Nanobody substitutions against a DUF6968 family protein

The target was a DUF6968 family protein from an unclassified Undibacterium, and the sequence used may be one domain of it. The modelled site combined a stretch of strand, neighbouring loops and a helical face. Every structure and binding effect described here was predicted by computation, not measured in a laboratory.

Target sequence: MNNFLIERRWYAVSPDGVGADLSLSIAAPIKDHIDWGCAVSLGILDSHPSRIYGIDSWHAVQMAMSFIALRVRHFSETGWLFYWDKDGNPATPDDLITSGLSKSICSD

Starting nanobody: QVQLVESGGGLVQPGGSLRLSCAASGIIFSLSNVGWYRQAPGKQRELVARSYSDGTIYYADSVKGRFTISRDNDKSTVYLQMNSLKPEDTAVYYCNIPYRDAEDGFRQDSWGQGTQVTVSS

Predicted complex (target, then binder):
């Protein structure tokens, strides 16, 4: 049984126009042999969760977040649309890997 | 369905080299963390090397400097180059790509059938 601790809630619209609540979540990292694993759920995007590993608990969470962002980008490329809520405020895959504060501070 | 096929094992003299391969199917290989484990008779299976999808690499202390893990995402294949082989490296070598089904939370990682490496004179 996975104990999800980290969650991002969006509203998603399929390529066919069907909208539903989307929950993207990461479970607490658990040591498995010599490295650490996080269960990851992509909610309605993929009914089969994944387990993402890192060398320690910190790395496992980083890897899980990167995995989610990449998978959401792939779904976006197939025509899925994402919103912060049903009011239609757009969300993008980049919102899973950056914060507004980080963008402000790290001008390259 | 994830499938893993190891190859490249054999009999080699001490100081020799072998290159193991593991071909994967049924997964998004570029997103996968891939590891090599080994199990000698009467011992527990131990992690030898792991290639994380972000480029991080782990080696067990006993093989650092002698073994090199690498991946070819185009061929969905992970390699283990084993140099300066010692009798202590004798084992069945398995590749592993972590996998878990959320429904029961206890489905095992994906493992191949293994390939025998024997180092003796």
């Amino acid at each position: 049984m996975n104990n999800f601790l980290i969650e991002r809630r969006w509203y998603a619209v399929s390529p066919d126009g069907v909208g539903a609540d989307l929950s993207l979540s990461i479970a607490a990292p658990i040591k498995d042999h010599i490295d650490w694993g996080c269960a990851v759920s992509l909610g309605i995007l993929d009914s089969h969760p994944s387990r993402i590993y890192g060398i320690d608990s910190w790395h496992a969470v980083q890897m899980a977040m990167s995995f989610i962002a990449l998978r959401v980008r792939h779904f976006s490329e197939t025509g899925w649309l994402f919103y912060w809520d049903k009011d239609g405020n757009p969300a993008t895959p980049d919102d899973l890997i950056t914060s507004g504060l980080s963008k402000s501070i790290c001008s390259d | 369905q994830v499938q893993l096929v190891e190859s490249g094992g054999g009999l080699v003299q001490p100081g020799g080299s072998l290159r193991l391969s593991c071909a994967a199917s049924g997964i998004i290989f570029s997103l996968s963390n891939v590891g090599w484990y080994r199990q000698a008779p009467g011992k527990q299976r131990e992690l030898v090397a792991r290639s994380y999808s972000d480029g991080t690499i782990y080696y067990a202390d006993s093989v650092k400097g002698r073994f090199t893990i690498s991946r070819d995402n185009d061929k969905s294949t992970v390699y283990l180059q084993m140099n300066s082989l010692k009798p202590e490296d004798t084992a069945v070598y398995y590749c592993n790509i972590p996998y878990r089904d959320a429904e029961d939370g206890f489905r095992q990682d994906s493992w191949g059938q293994g390939t025998q490496v024997t180092v003796s004179s």

Residues are numbered sequentially along each chain, without an antibody numbering scheme. All substitutions were in the nanobody, and each trial was compared with the parent, the best design up to that point.

Trial 1 introduced Y52D/T56K in CDR2 and scored below the starting design. An aromatic ring and a small polar side chain gave way to two charges. Neither design could be placed reliably on the target, so no contact explained the difference.

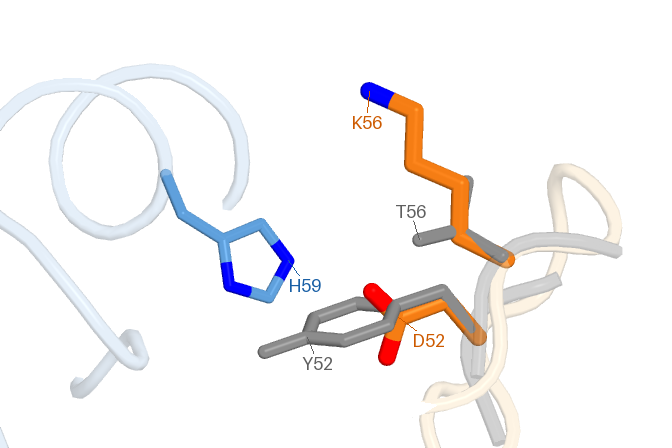
Y52D/T56K near target H59, with the old binder laid onto the new pose, old side chains in gray, new ones in orange and target residues in blue. Dashes in these pictures mark polar contacts in a single prediction; the text goes by what most predictions agree on, which may be fewer bonds.

Trial 2, T56I/F106D, scored above the parent and replaced it. A credible pose emerged, with I56 in CDR2 resting against target I55 and H59, surfaces that plausibly suited isoleucine better than polar threonine. D106 in CDR3 made no lasting contact, though the credit could not be divided between the two substitutions.

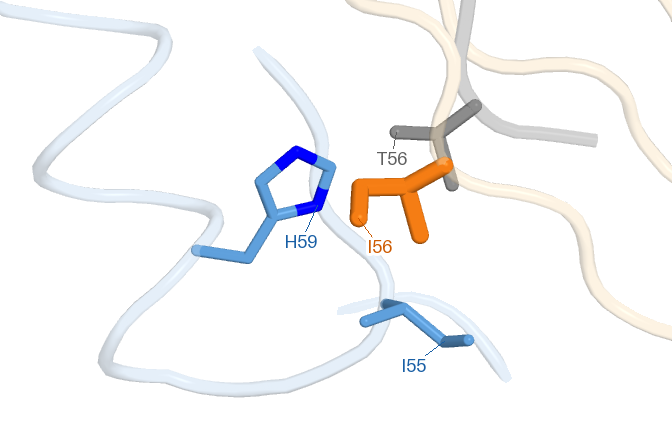
T56I with target I55 and H59.

In trial 3, D104T/R107T in CDR3 scored below the parent. D104 had only grazed target M1 and N2, but R107 had formed salt bridges with target D32 and D35, hydrogen-bonded to the D32 backbone and leaned on Y53. The variant had no dependable pose, perhaps because that acidic loop had lost its positive partner.

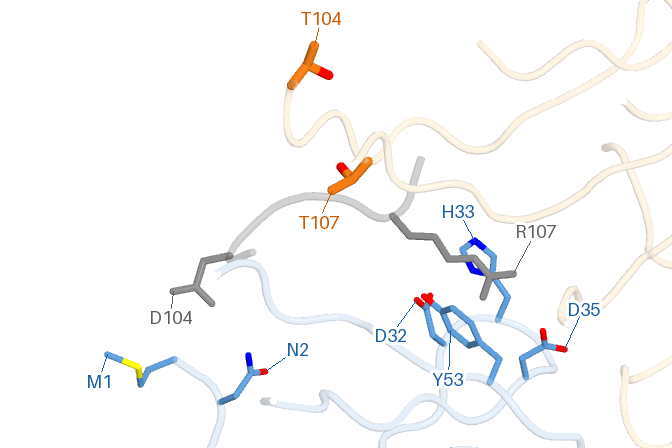
D104T/R107T laid onto the parent's pose, with target M1, N2, D32, D35 and Y53.

Trial 4 paired A102L/R107S and also scored below the parent. In CDR3, A102 had nestled against target A39, P49, S50 and R51, making a backbone hydrogen bond with P49. Leucine may have been too bulky there, while serine could not replace the arginine's salt bridges. The pose again became uncertain.

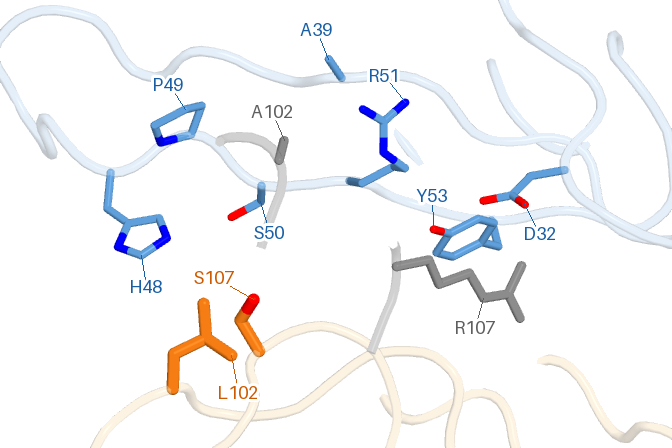
A102L/R107S laid onto the parent's pose, with target D32, A39, P49, S50, R51 and Y53.

With P98R/R107T in CDR3, trial 5 scored above the parent and was carried forward. P98 had simply lain against target Y53. In a shifted pose, R98 kept that contact, added I34 and took over the salt bridges to D32 and D35. T107 hydrogen-bonded to the target's R51 backbone and touched Y53. Binder Y52 and D106 gained hydrogen bonds to the target's I55 and R51 backbones, respectively, while binder R100 traded its R51 backbone bond for contact with F67. Position 107 could apparently give up arginine when another position supplied it.

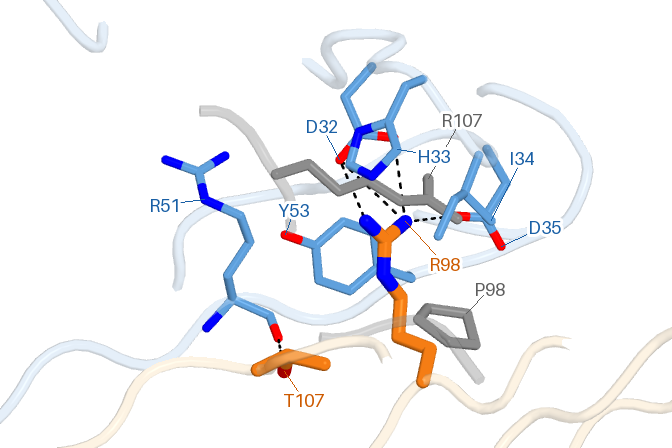
P98R/R107T with target D32, I34, D35, R51 and Y53, the old binder laid onto the new pose.

Trial 6, R98Q/T107H, scored far below the parent. Neutral Q98 still touched target Y53 but offered only a hydrogen bond to D35 in place of two salt bridges. H107 made no persistent contact. The pose moved, and binder Y52 and D106 lost their bonds to the target backbone.

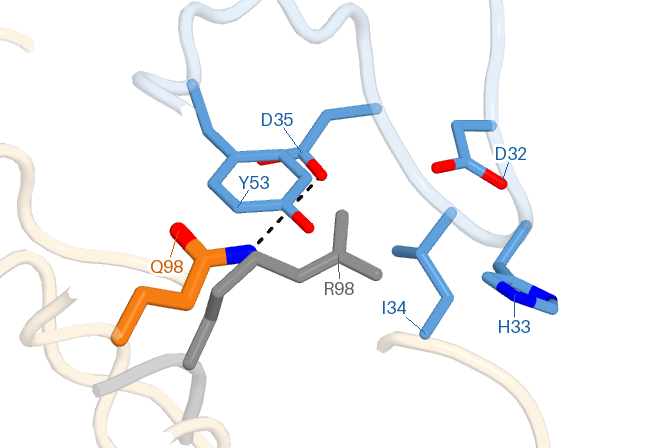
R98Q with target D32, I34, D35 and Y53.

D54T/T107L, in trial 7, scored far below the parent too. D54 in CDR2 had hydrogen-bonded to target H59 and sat against M63. Threonine removed its carboxylate, and leucine lacked the hydroxyl that T107 could offer the target strand. Either change might have explained why no reliable pose remained.

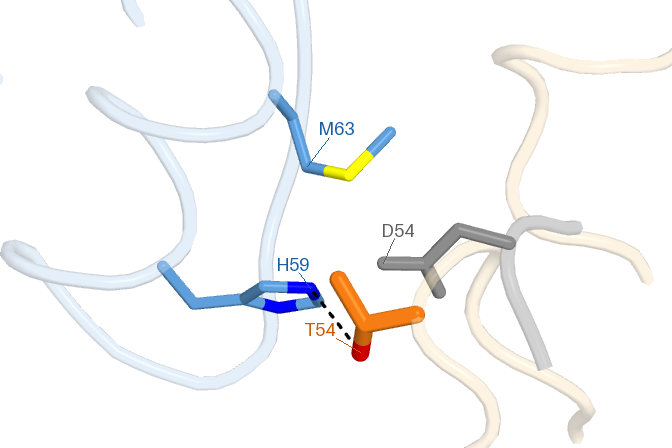
D54T with target H59 and M63.

Trial 8 made the single CDR3 substitution D109E, which scored above the parent and was kept. D109 had touched only target I34. Glutamate retained that contact and also lay against H33 and hydrogen-bonded to it, suggesting that one extra methylene brought the same charge within reach. Binder R50 gained contact with target I34, and binder Y52 with D35.

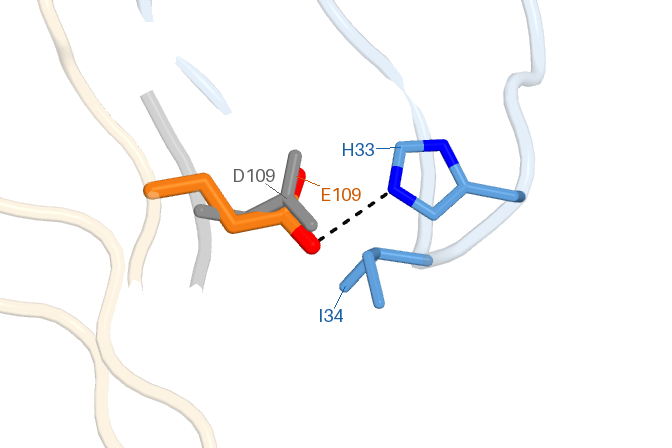
D109E with target H33 and I34.

In trial 9, D104T alone scored far below the parent. D104 had merely brushed target D46 and R71, and T104 gained a backbone hydrogen bond with H48. However, the pose shifted, and binder R98 lost target D32 and I34. The aspartate may have supported the loop's shape or position, since its own contacts did not account for so large a drop.

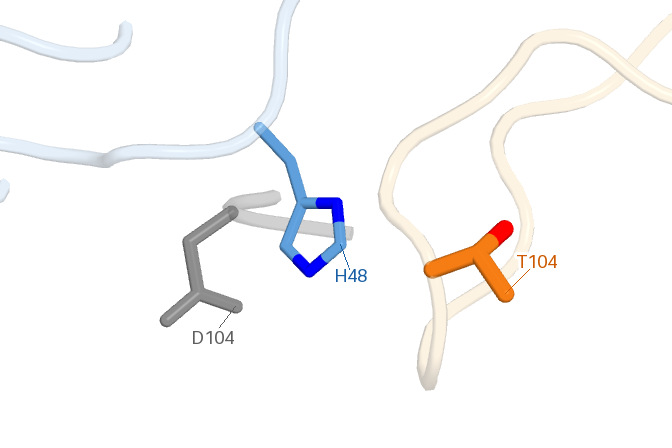
D104T with target H48, the old binder laid onto the new pose.

Trial 10 combined R98P/E103D and scored far below the parent. Restoring proline removed the charge facing target D32 and D35, this time with no arginine at 107. E103 in CDR3 had lain along target R71 and H74 and hydrogen-bonded to H74, which a shorter aspartate might have struggled to reach. The model gave no trustworthy pose.

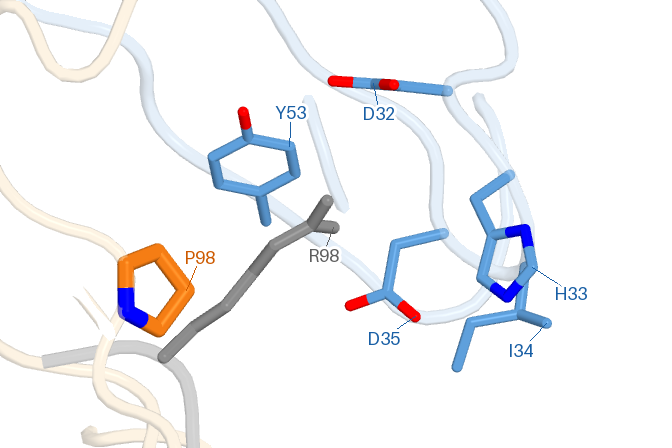
R98P with target D32, I34, D35 and Y53.

For trial 11, N33Y/R98K scored far below the parent. In CDR1, Y33 preserved the asparagine's hydrogen bond to the target's Y53 backbone and added packing on that residue. K98 paired with target D35 but not D32, and binder E109 lost target H33. Arginine's broad guanidinium group may span two carboxylates better than lysine's amine, although the tyrosine could also have contributed to the drop.

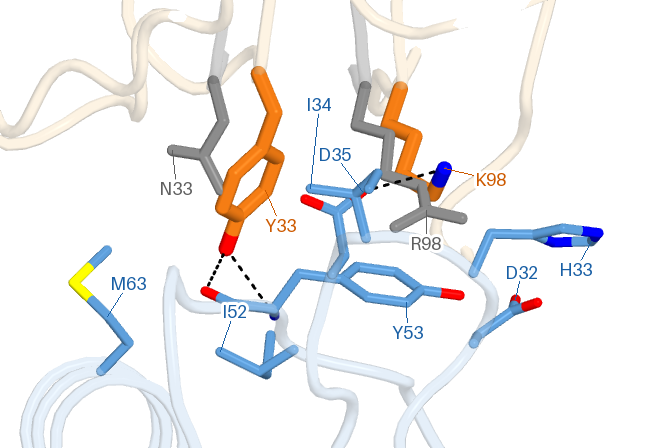
N33Y/R98K with target D32, H33, D35 and Y53.

Trial 12 brought N33Q/R98G, scoring far below the parent. Q33 also kept the bond to the target's Y53 backbone and packed on Y53. Glycine had no side chain for the acidic loop and only skimmed target R51, and the nanobody adopted a different pose. The missing salt bridges were a likely cause, though not an isolated one.

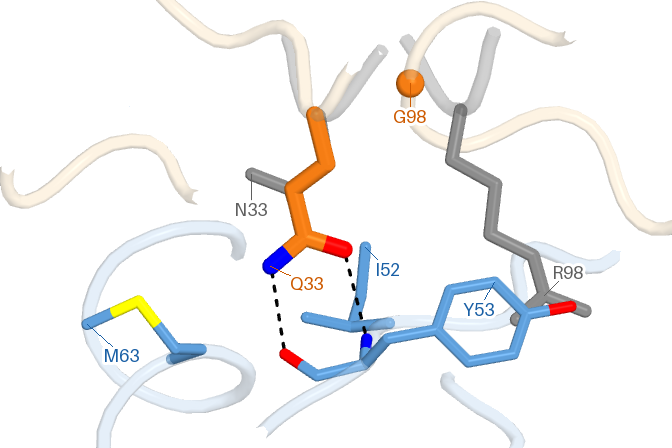
N33Q/R98G with target I52, Y53 and M63, the old binder laid onto the new pose.

R50K/R100K in trial 13 scored far below the parent. In CDR2, K50 kept the salt bridge to target D35 but lost the packing on I34. In CDR3, K100 stayed against target F67 and added a hydrogen bond to S50. Elsewhere, binder R98 lost target I34, E103 lost R71, and E109 lost its bond to H33. Conserving charge was not enough to preserve the fit.

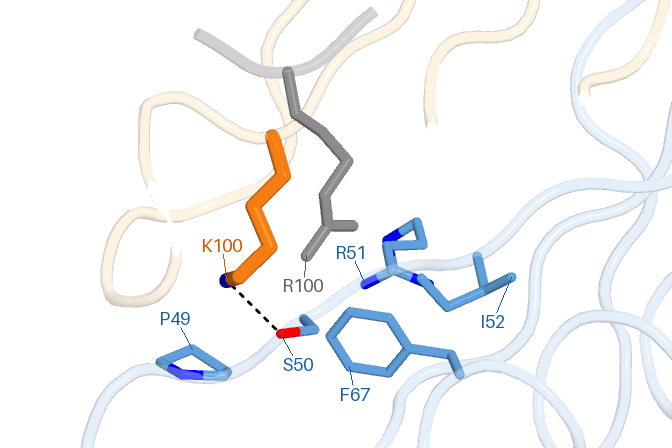
R100K with target S50, R51 and F67.

Trial 14 tested S30T/D106F and scored far below the parent. Neither serine nor threonine at CDR1 position 30 held a contact. F106 settled against target H48, but its ring could not replace the aspartate's hydrogen bond to the R51 backbone. As the pose shifted, binder R98 lost target D32, and binder R100 approached the like-charged target R71. Position 106 was thus the likelier cause.

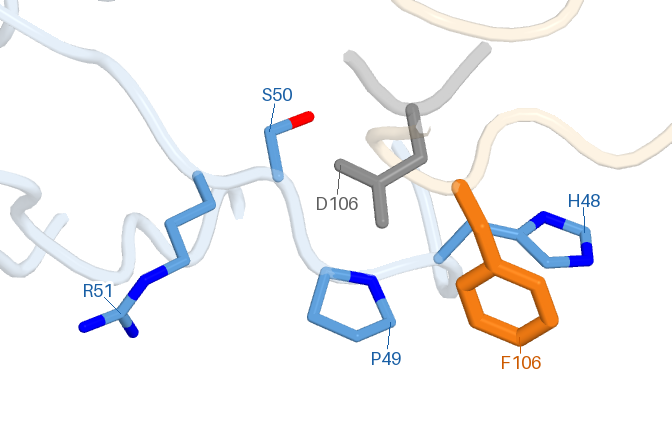
D106F with target H48, P49, S50 and R51.

In trial 15, E109F on its own scored far below the parent. Phenylalanine still touched target I34 but gave up both the hydrogen bond and the packing with H33. Binder R50 and R98 also lost target I34. Together with D109E, this suggested that the position needed a polar tip that reached H33 more than it needed hydrophobic bulk.

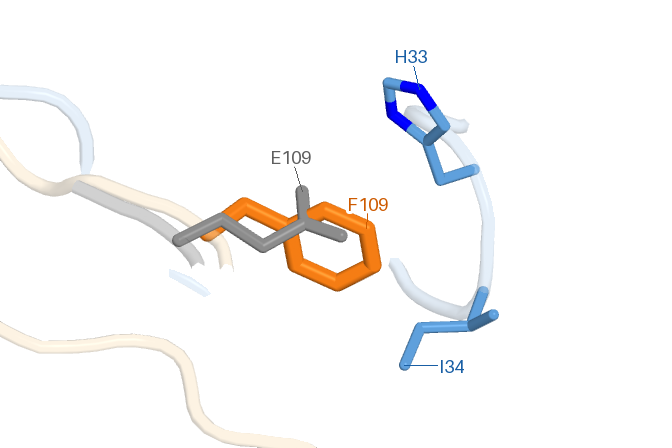
E109F with target H33 and I34.

Trial 16, D106Q/E109N, scored far below the parent. Both acids became neutral amides: Q106 scarcely reached target P49 and lacked the bond to the R51 backbone, while the shorter N109 held neither H33 nor I34. Binder R100 again came close to target R71, a potentially repulsive pairing.

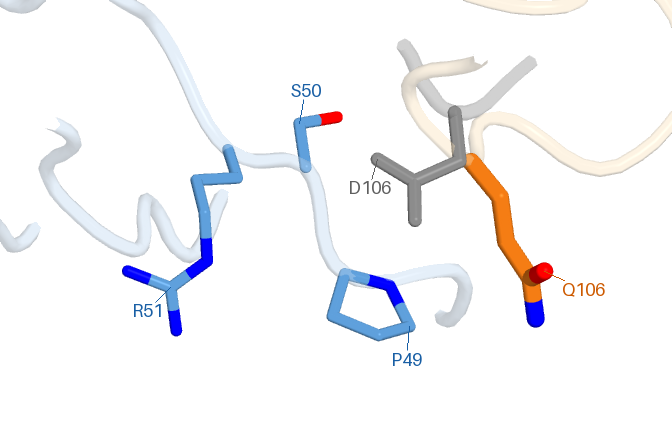
D106Q with target P49, S50 and R51.

In trial 17, I56N/R100Y scored far below the parent. N56 kept contact with target H59 and added a hydrogen bond to it, along with packing on I55. Y100 stayed on target F67 and gained packing and a hydrogen bond with R71. These local gains did not explain the outcome, but losses elsewhere might have: binder R98 parted from target D32, and binder R50 from I34.

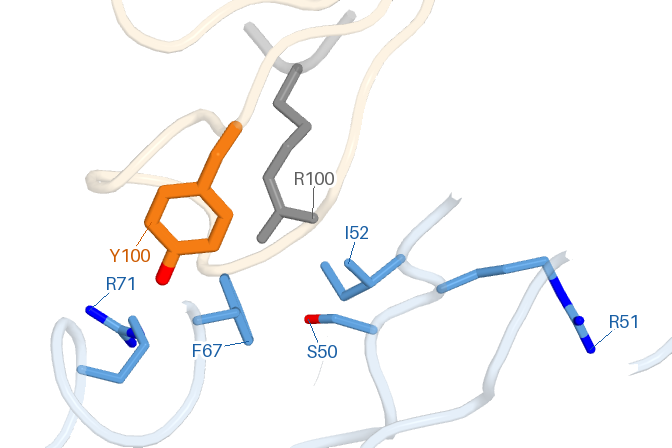
R100Y with target F67 and R71.

The best design overall came from trial 8 and carried T56I/P98R/F106D/R107T/D109E. It scored far above the starting nanobody, and its interface was predicted with moderate confidence.

Final nanobody: QVQLVESGGGLVQPGGSLRLSCAASGIIFSLSNVGWYRQAPGKQRELVARSYSDGIIYYADSVKGRFTISRDNDKSTVYLQMNSLKPEDTAVYYCNIRYRDAEDGDTQESWGQGTQVTVSS

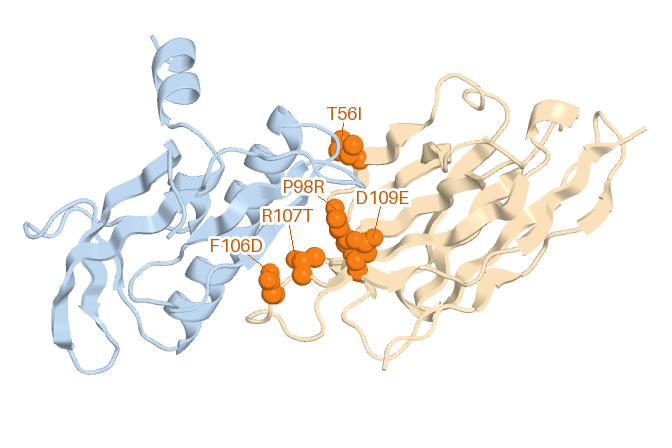
The final complex, with the target in pale blue, the binder in pale orange and side chains that differ from the start as orange spheres.

At the target's acidic loop, the predictions favored arginine at binder position 98 to span D32 and D35, with binder R50 also pairing with D35. Glutamate at 109 reached target H33, while binder Y37, R50, R98, E109 and W111 gathered around target I34. Along the strand, they favored compact polar side chains: binder D106 and T107 bonded to the target's R51 backbone, and binder N33 to that of Y53. Around target I55, H59 and M63, the preferred design used aromatic Y52 and Y58, acidic D54 and hydrophobic I56. Binder R100 covered target F67, and binder E103 reached target R71 and H74.

The predictions disfavored leaving the acidic loop without an arginine, putting phenylalanine at 109, or replacing D104 with threonine despite its faint contacts. From paired substitutions, and so less certainly, they also disfavored lysine in place of the interface arginines and larger side chains at 106 or, once R98 was present, at 107. New local contacts repeatedly failed to compensate when the network around target D32 to D35 loosened.